Student: What are we starting from? The target is a DUF4406 domain-containing protein: MSKTIFISQPMGGLSDEQVLQERTAAISKAKALLGEDVAPLETFFDDFGPAAKPLDYLARSIEFLAKADVAIFAPGWKNARGCRIEHQCAEDYGIPVMEV

The binder is a nanobody: EVQLVESGGGLVKPGGSLRLSCAASGFRFSLRRMAWFRQAPGKEREFVSAITVYLITFYADSVKGRFTISRDNAKNSLYLQMNSLRAEDTAVYYCARGSSGPVLLGASYFDYWGQGTLVTVSS

The two are predicted to dock like this:
Amino acid sequence: MSKTIFISQPMGGLSDEQVLQERTAAISKAKALLGEDVAPLETFFDDFGPAAKPLDYLARSIEFLAKADVAIFAPGWKNARGCRIEHQCAEDYGIPVMEV
Amino acid sequence: EVQLVESGGGLVKPGGSLRLSCAASGFRFSLRRMAWFRQAPGKEREFVSAITVYLITFYADSVKGRFTISRDNAKNSLYLQMNSLRAEDTAVYYCARGSSGPVLLGASYFDYWGQGTLVTVSS
């Protein structure tokens, strides 16, 4: 009975290790608050070509947001443009939001 | 160029152990789900084990409790510790890299494959 969760997380200035540490913390909080197991989406996009733009990455991210049962917003999300857009999309299209 | 190179296969007696390794290069290893599949002669390739970017592990029922998957992101390496080996574990073992998105374990959700390493369990 796992809920599929989408993690929205500021990533600017962070190493891959730091991104994973912060995402893991957000996943743990989401699991605790939901009171059940969660199935986090793996939303690390490393297969775009050199011509890709930030909007291409956001479009891919929103595609996966659409697959989520709950969208989880990590600390600091209000300071990241991509996270704010993902938050608005979740609210406007009826995907439950949880801010951790 | 993405490369996945398996090693550690060989001949072992039933009840024995082997440790497989997969050396990865050409991509950000820590950000990809990784898996082991195997294919015995005359059979379809089957899922063995996977480990996600979040270190969540999955095992086929046939290997649960005997095999342990692990990863070392600093060394860009994936491992499979195989204990209590049985004749039915005889196969070519493949390292595979997962596509992004939902954690799904069918072969079609893996976008790059190594050449394989042969494990033979025989008296």

Tutor: All structures and binding outcomes here are computed, not measured. Numbering runs sequentially along each chain. In the binder's CDR1, Arg28, Arg32 and Arg33 form salt bridges with target Asp16, Asp46 and Glu42, respectively. CDR2 lies against target Leu20, Arg23 and Phe44, while CDR3 reaches target Leu41, Phe45 and Phe64.

Student: Round one changes binder leucine 31 to phenylalanine, isoleucine 56 to arginine and valine 103 to isoleucine. On the target, Leu31 touches Asp16, Leu20 and Phe44, Ile56 grazes Pro40, and Val103 meets Glu42. Does this sacrifice binding strength?

Tutor: Yes, predicted strength falls sharply. No reliable pose emerges, so contacts cannot tell us which edit is responsible.

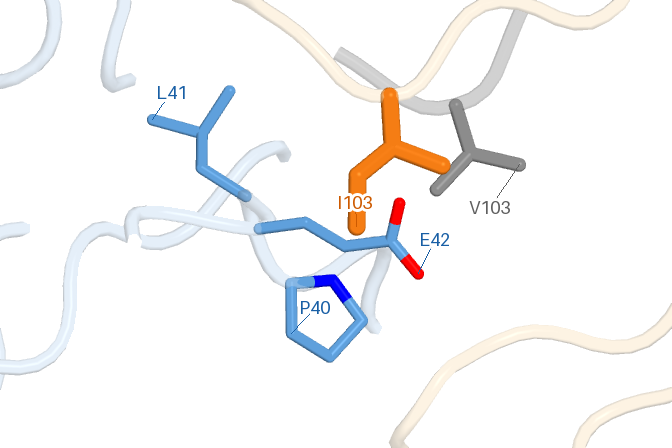
Valine 103 to isoleucine, overlaid on the earlier pose, with the old side chain gray, the new orange, and target Pro40, Leu41 and Glu42 blue. Only one of the repeated predictions is pictured each time, with dashes for its possible hydrogen bonds; the discussion ignores those that don't recur across predictions.

Student: Next come leucine 31 to aspartate and tyrosine 54 to asparagine. Tyr54 hydrogen-bonds to target Arg23 and the Leu41 backbone, and lies against Ile27, Pro40 and Phe44. Should this variant bind worse than our working design, still the start?

Tutor: Yes, it is predicted to bind worse. The pose changes, with Asp31 making backbone hydrogen bonds to target Asp16 and Glu17, and Asn54 bonding to target Asp46. Two small polar residues probably cover the hydrophobic patch poorly.

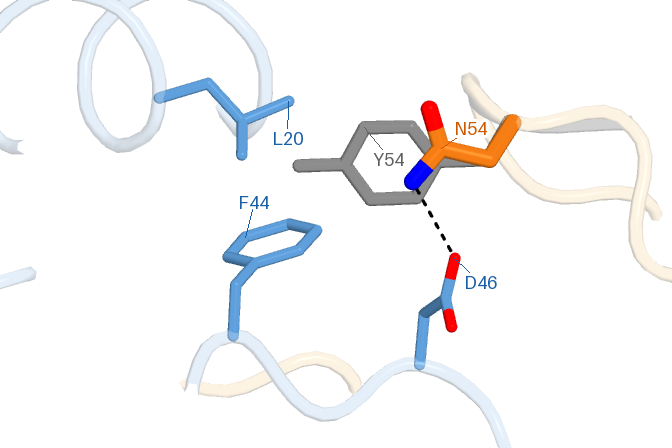
Tyrosine 54 to asparagine near target Leu20, Phe44 and Asp46, with the old binder overlaid on the new pose.

Student: Take arginine 32 to valine, serine 100 to lysine and proline 102 to tyrosine. Arg32 pairs with target Asp46, Ser100 touches target Phe45, and Pro102 nestles against target Leu41, Phe64 and Lys67. Suppose I claim this binds better. Agree or disagree?

Tutor: Disagree; it is predicted to bind far worse, with no dependable pose. Losing a salt bridge and crowding the proline's site could both contribute.

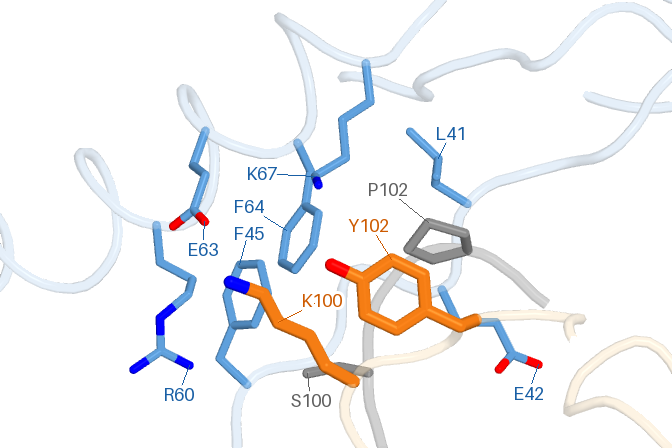
Proline 102 to tyrosine and serine 100 to lysine, overlaid on the earlier pose near target Phe45, Phe64 and Lys67.

Student: Would arginine 32 to tyrosine with isoleucine 56 to leucine, beside target Asp46 and Pro40, be preferred?

Tutor: No, the working design is expected to bind better. Tyr32 touches target Asp46 without pairing charges, a plausible cost, and Leu56 finds no lasting contact. Binder Val53 and Tyr54 also lose target Phe44.

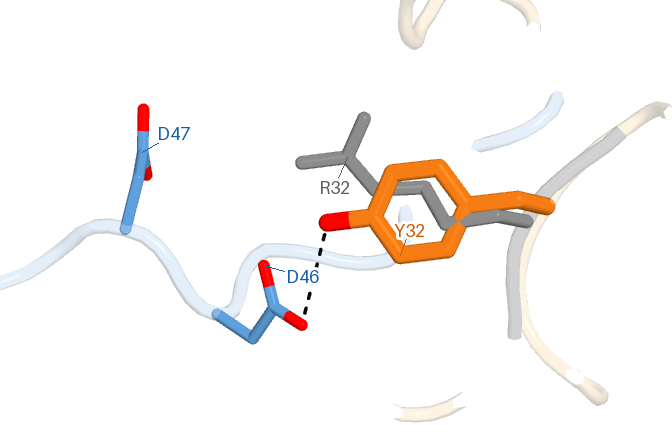
Arginine 32 to tyrosine beside target Asp46 and Asp47.

Student: Binder Ser99 only brushes target Glu42. Does serine 99 to leucine sacrifice strength?

Tutor: No, predicted strength improves, and Leu99 enters the working design. It too only brushes Glu42, so the contacts leave the gain unexplained.

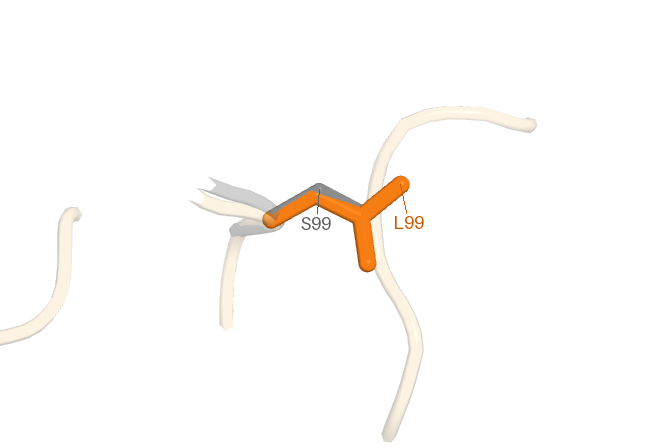
Serine 99 to leucine, with no target residue close enough to draw.

Student: Should tyrosine 54 to tryptophan, replacing the ring that bonds to target Arg23 and Leu41, bind worse than this new working design?

Tutor: Yes, far worse in the prediction, and its placement is uncertain. The larger ring probably fits this site poorly.

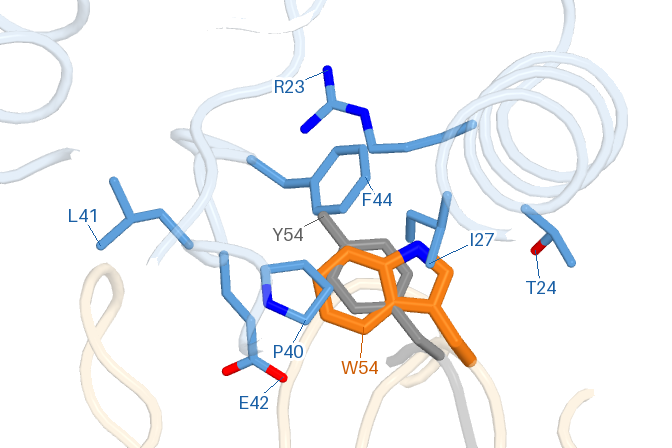
Tyrosine 54 to tryptophan among target Arg23, Ile27, Pro40 and Phe44.

Student: Now arginine 33 to asparagine, leucine 99 to phenylalanine and glycine 101 to arginine. The originals meet target Glu42 through a salt bridge, a glancing touch and a backbone hydrogen bond, respectively. Would you agree this binds better?

Tutor: I disagree; computed binding is far worse, without a settled pose. Asparagine gives up the charge pair, and arginine may not fit where glycine does, but their effects cannot be separated.

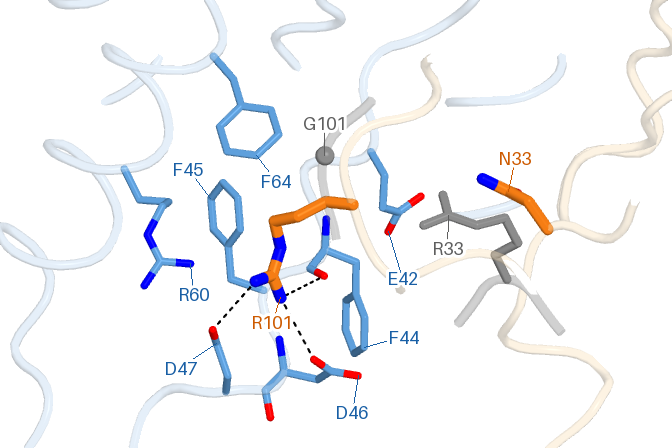
Glycine 101 to arginine and arginine 33 to asparagine near target Glu42, Phe45 and Phe64.

Student: Consider arginine 33 to glutamate, valine 53 to isoleucine and isoleucine 56 to alanine. Arg33 pairs with target Glu42, Val53 touches target Leu20, Glu42 and Phe44, and Ile56 now rests on target Pro40. Would this be preferred?

Tutor: No, the working design is predicted to bind far better. The variant has no trustworthy pose. Repulsion between Glu33 and target Glu42 is one possible cause.

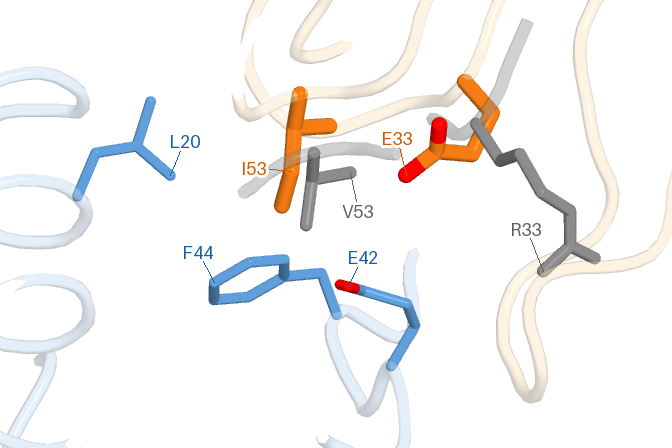
Valine 53 to isoleucine and arginine 33 to glutamate near target Leu20, Glu42 and Phe44.

Student: This round pairs leucine 31 to phenylalanine, against target Asp16, Leu20 and Phe44, with leucine 99 to serine, near target Glu42. Is strength sacrificed?

Tutor: Yes, predicted strength drops. Phe31 adds target Val19, but binder Val53 loses target Leu20, Tyr54 its bond to target Arg23, and Ile56 its hold on target Pro40. The ring may displace CDR2, though undoing Leu99 could also explain the drop.

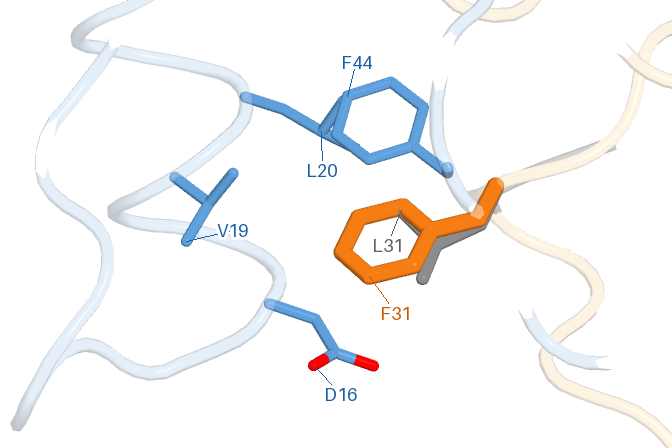
Leucine 31 to phenylalanine beside target Asp16, Val19, Leu20 and Phe44.

Student: What about leucine 31 to tyrosine at that same patch, with valine 103 to isoleucine against target Glu42? Should it bind worse?

Tutor: No, it is predicted to bind better, and both edits carry forward. Tyr31 lies along target Phe44, Phe45 and Asp46, and Ile103 adds target Pro40. Binder Thr52 and Tyr54 gain packing against target Glu42, although Val53 leaves target Leu20. Broader coverage of the target loop may help, but neither edit alone can be credited.

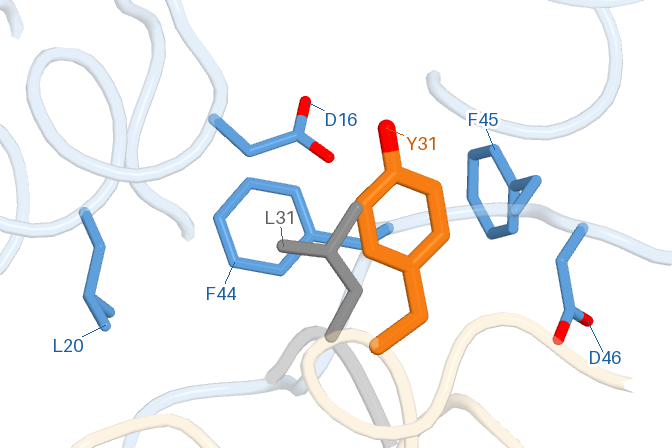
Leucine 31 to tyrosine among target Leu20, Phe44, Phe45 and Asp46.

Student: So binder Thr52 now touches target Glu42. My claim is that threonine 52 to aspartate binds better. Agree?

Tutor: Disagree; modelled binding is far worse. Asp52 puts a negative charge beside that glutamate, which likely repels it, and binder Ile103 loses target Pro40.

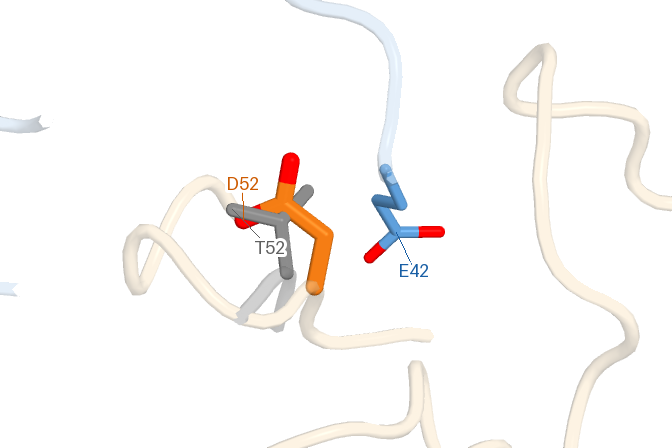
Threonine 52 to aspartate beside target Glu42.

Student: Binder Val53 rests against target Glu42 and Phe44, with a backbone hydrogen bond to the former. Would valine 53 to glutamate be preferred?

Tutor: No, predictions strongly favor the working design. No convincing pose appears, plausibly because an acid suits neither the neighboring glutamate nor the hydrophobic ring.

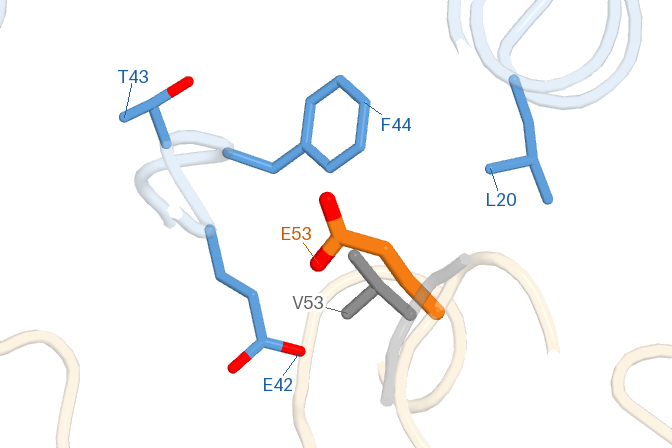
Valine 53 to glutamate, overlaid on the earlier pose near target Leu20, Glu42 and Phe44.

Student: Does isoleucine 103 to threonine sacrifice strength, given that Ile103 contacts target Pro40 and Glu42?

Tutor: No, predicted strength is about the same, and the working design keeps Ile103. Thr103 only skims those residues, while binder Ser100 gains target Phe64. Close packing at 103 seems dispensable.

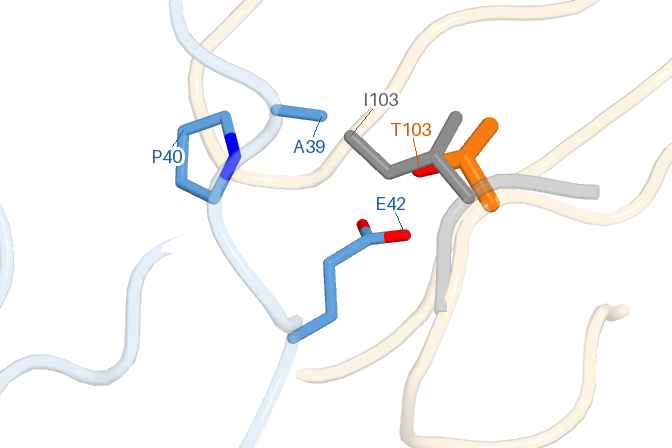
Isoleucine 103 to threonine near target Ala39, Pro40 and Glu42.

Student: Next are valine 53 to leucine and tyrosine 54 to phenylalanine. Both originals touch target Glu42 and Phe44, and the tyrosine bonds to target Arg23 and Leu41. Should this bind worse?

Tutor: Yes, far worse by prediction, with no clear placement. Leucine may crowd the loop, and phenylalanine offers Arg23 no polar partner; either could matter.

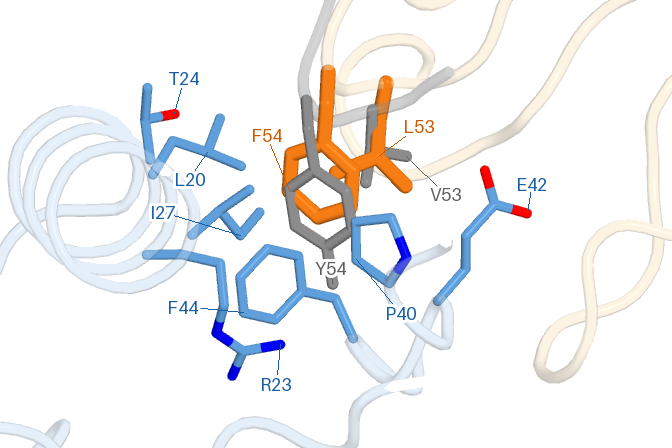
Tyrosine 54 to phenylalanine and valine 53 to leucine near target Arg23, Glu42 and Phe44.

Student: Take tyrosine 31 to histidine, along target Phe44 to Asp46, plus glycine 101 to arginine, at the backbone bond to target Glu42. I propose it binds better. Agree or disagree?

Tutor: Disagree; expected binding is far worse, and the pose is unresolved. Both variants containing Arg101 fare badly, suggesting little room there, though neither isolates it.

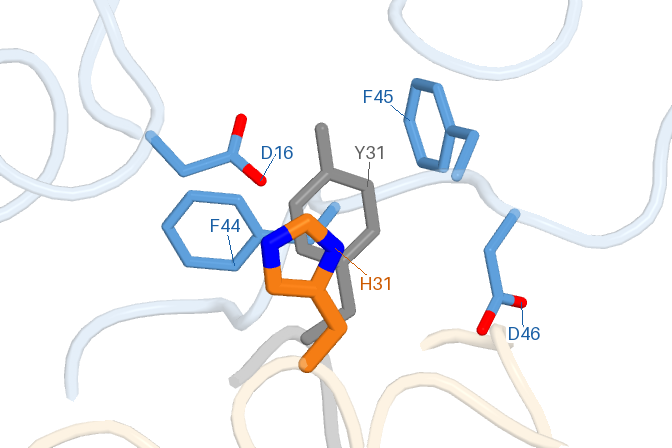
Tyrosine 31 to histidine near target Phe44, Phe45 and Asp46.

Student: Binder Pro102 sits against target Leu41, Phe64 and Lys67, and Ile103 against target Pro40 and Glu42. Would proline 102 to isoleucine with isoleucine 103 to tyrosine be preferred?

Tutor: No, the working design is computed to bind far better. Ile102 merely grazes target Glu42 and Phe64, and Tyr103 meets target Ala39 instead. Proline's rigid ring may be what seats CDR3, although the tyrosine could also disturb it.

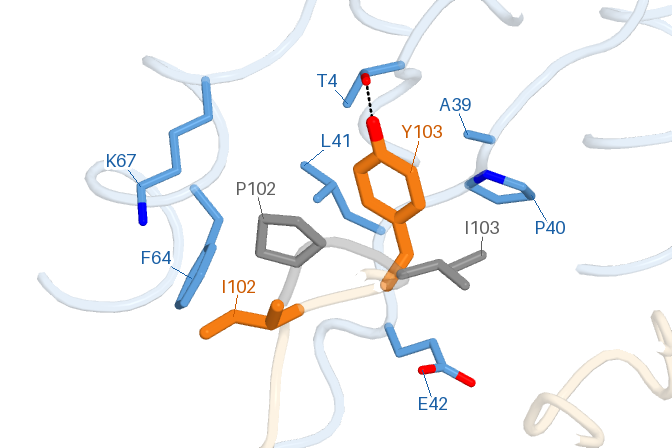
Isoleucine 103 to tyrosine and proline 102 to isoleucine near target Ala39, Leu41 and Phe64.

Student: Now tyrosine 54 to aspartate, isoleucine 56 to glutamate and proline 102 to glutamate, where the originals touch target Arg23, Pro40 and Phe64, respectively. Is strength sacrificed?

Tutor: Yes, predicted strength falls steeply, leaving no credible pose. Adding three acids near target Glu42 while removing the proline may be too costly, but no single edit can be blamed.

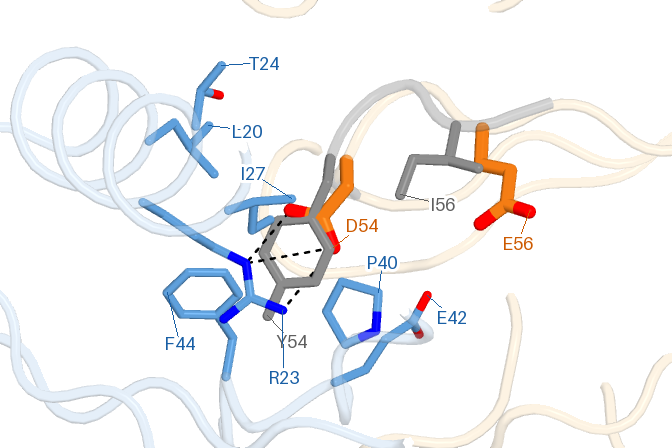
Tyrosine 54 to aspartate and isoleucine 56 to glutamate near target Arg23, Pro40 and Glu42.

Student: Consider tyrosine 31 to leucine, tyrosine 54 to aspartate and leucine 99 to threonine. Tyr31 covers target Phe44 to Asp46, Tyr54 bonds to target Arg23 and Leu41, and Leu99 brushes target Glu42. Should this bind worse?

Tutor: No, it is predicted to bind better, and all three edits stay. Asp54 forms a salt bridge with target Arg23 and touches Ile27 and Pro40. Leu31 returns to target Asp16, Leu20 and Phe44, while binder Thr52 and Ile103 lose their packing. The new charge pair may outweigh those losses, though it is not tested alone.

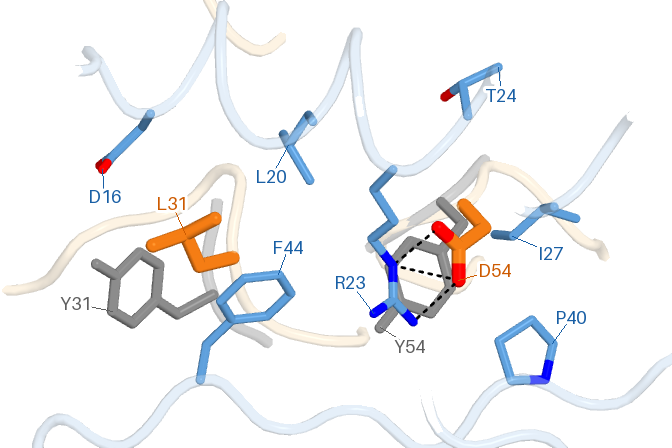
Tyrosine 54 to aspartate and tyrosine 31 to leucine near target Leu20, Arg23 and Phe44.

Student: Which design ranks highest overall?

Tutor: That one, predicted to bind far better than the start, from which it differs by Asp54, Thr99 and Ile103: EVQLVESGGGLVKPGGSLRLSCAASGFRFSLRRMAWFRQAPGKEREFVSAITVDLITFYADSVKGRFTISRDNAKNSLYLQMNSLRAEDTAVYYCARGTSGPILLGASYFDYWGQGTLVTVSS

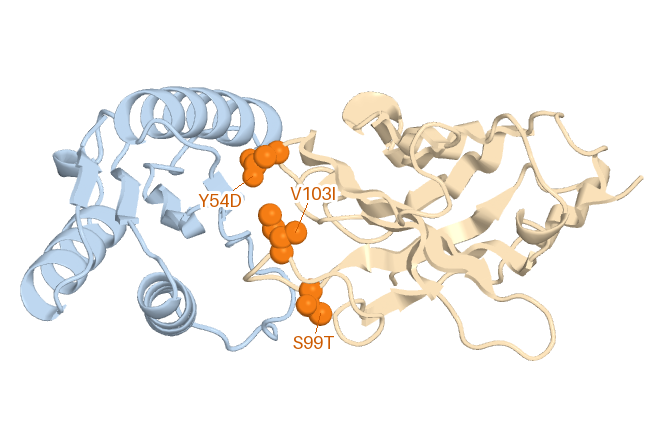
The whole final complex, with the target pale blue, the binder pale orange and side chains that differ from the start as orange spheres.

Student: What does this target want from a binder?

Tutor: The predictions favor complementary charges around compact hydrophobic contacts. Binder arginines at 28, 32 and 33 pair with target Asp16, Asp46 and Glu42. Position 54 suits a polar partner for target Arg23, aspartate or tyrosine. Leucine or tyrosine at 31 and valine at 53 cover target Phe44, glycine at 101 bonds to the target backbone, and proline at 102 fits against target Leu41, Phe64 and Lys67. Positions 99 and 103 allow more variety.

The predictions disfavor acids at binder 52 and 53, close to target Glu42, and tryptophan at 54. They also argue against replacing binder Arg32, Arg33, Gly101 or Pro102, though that evidence comes only from combined edits.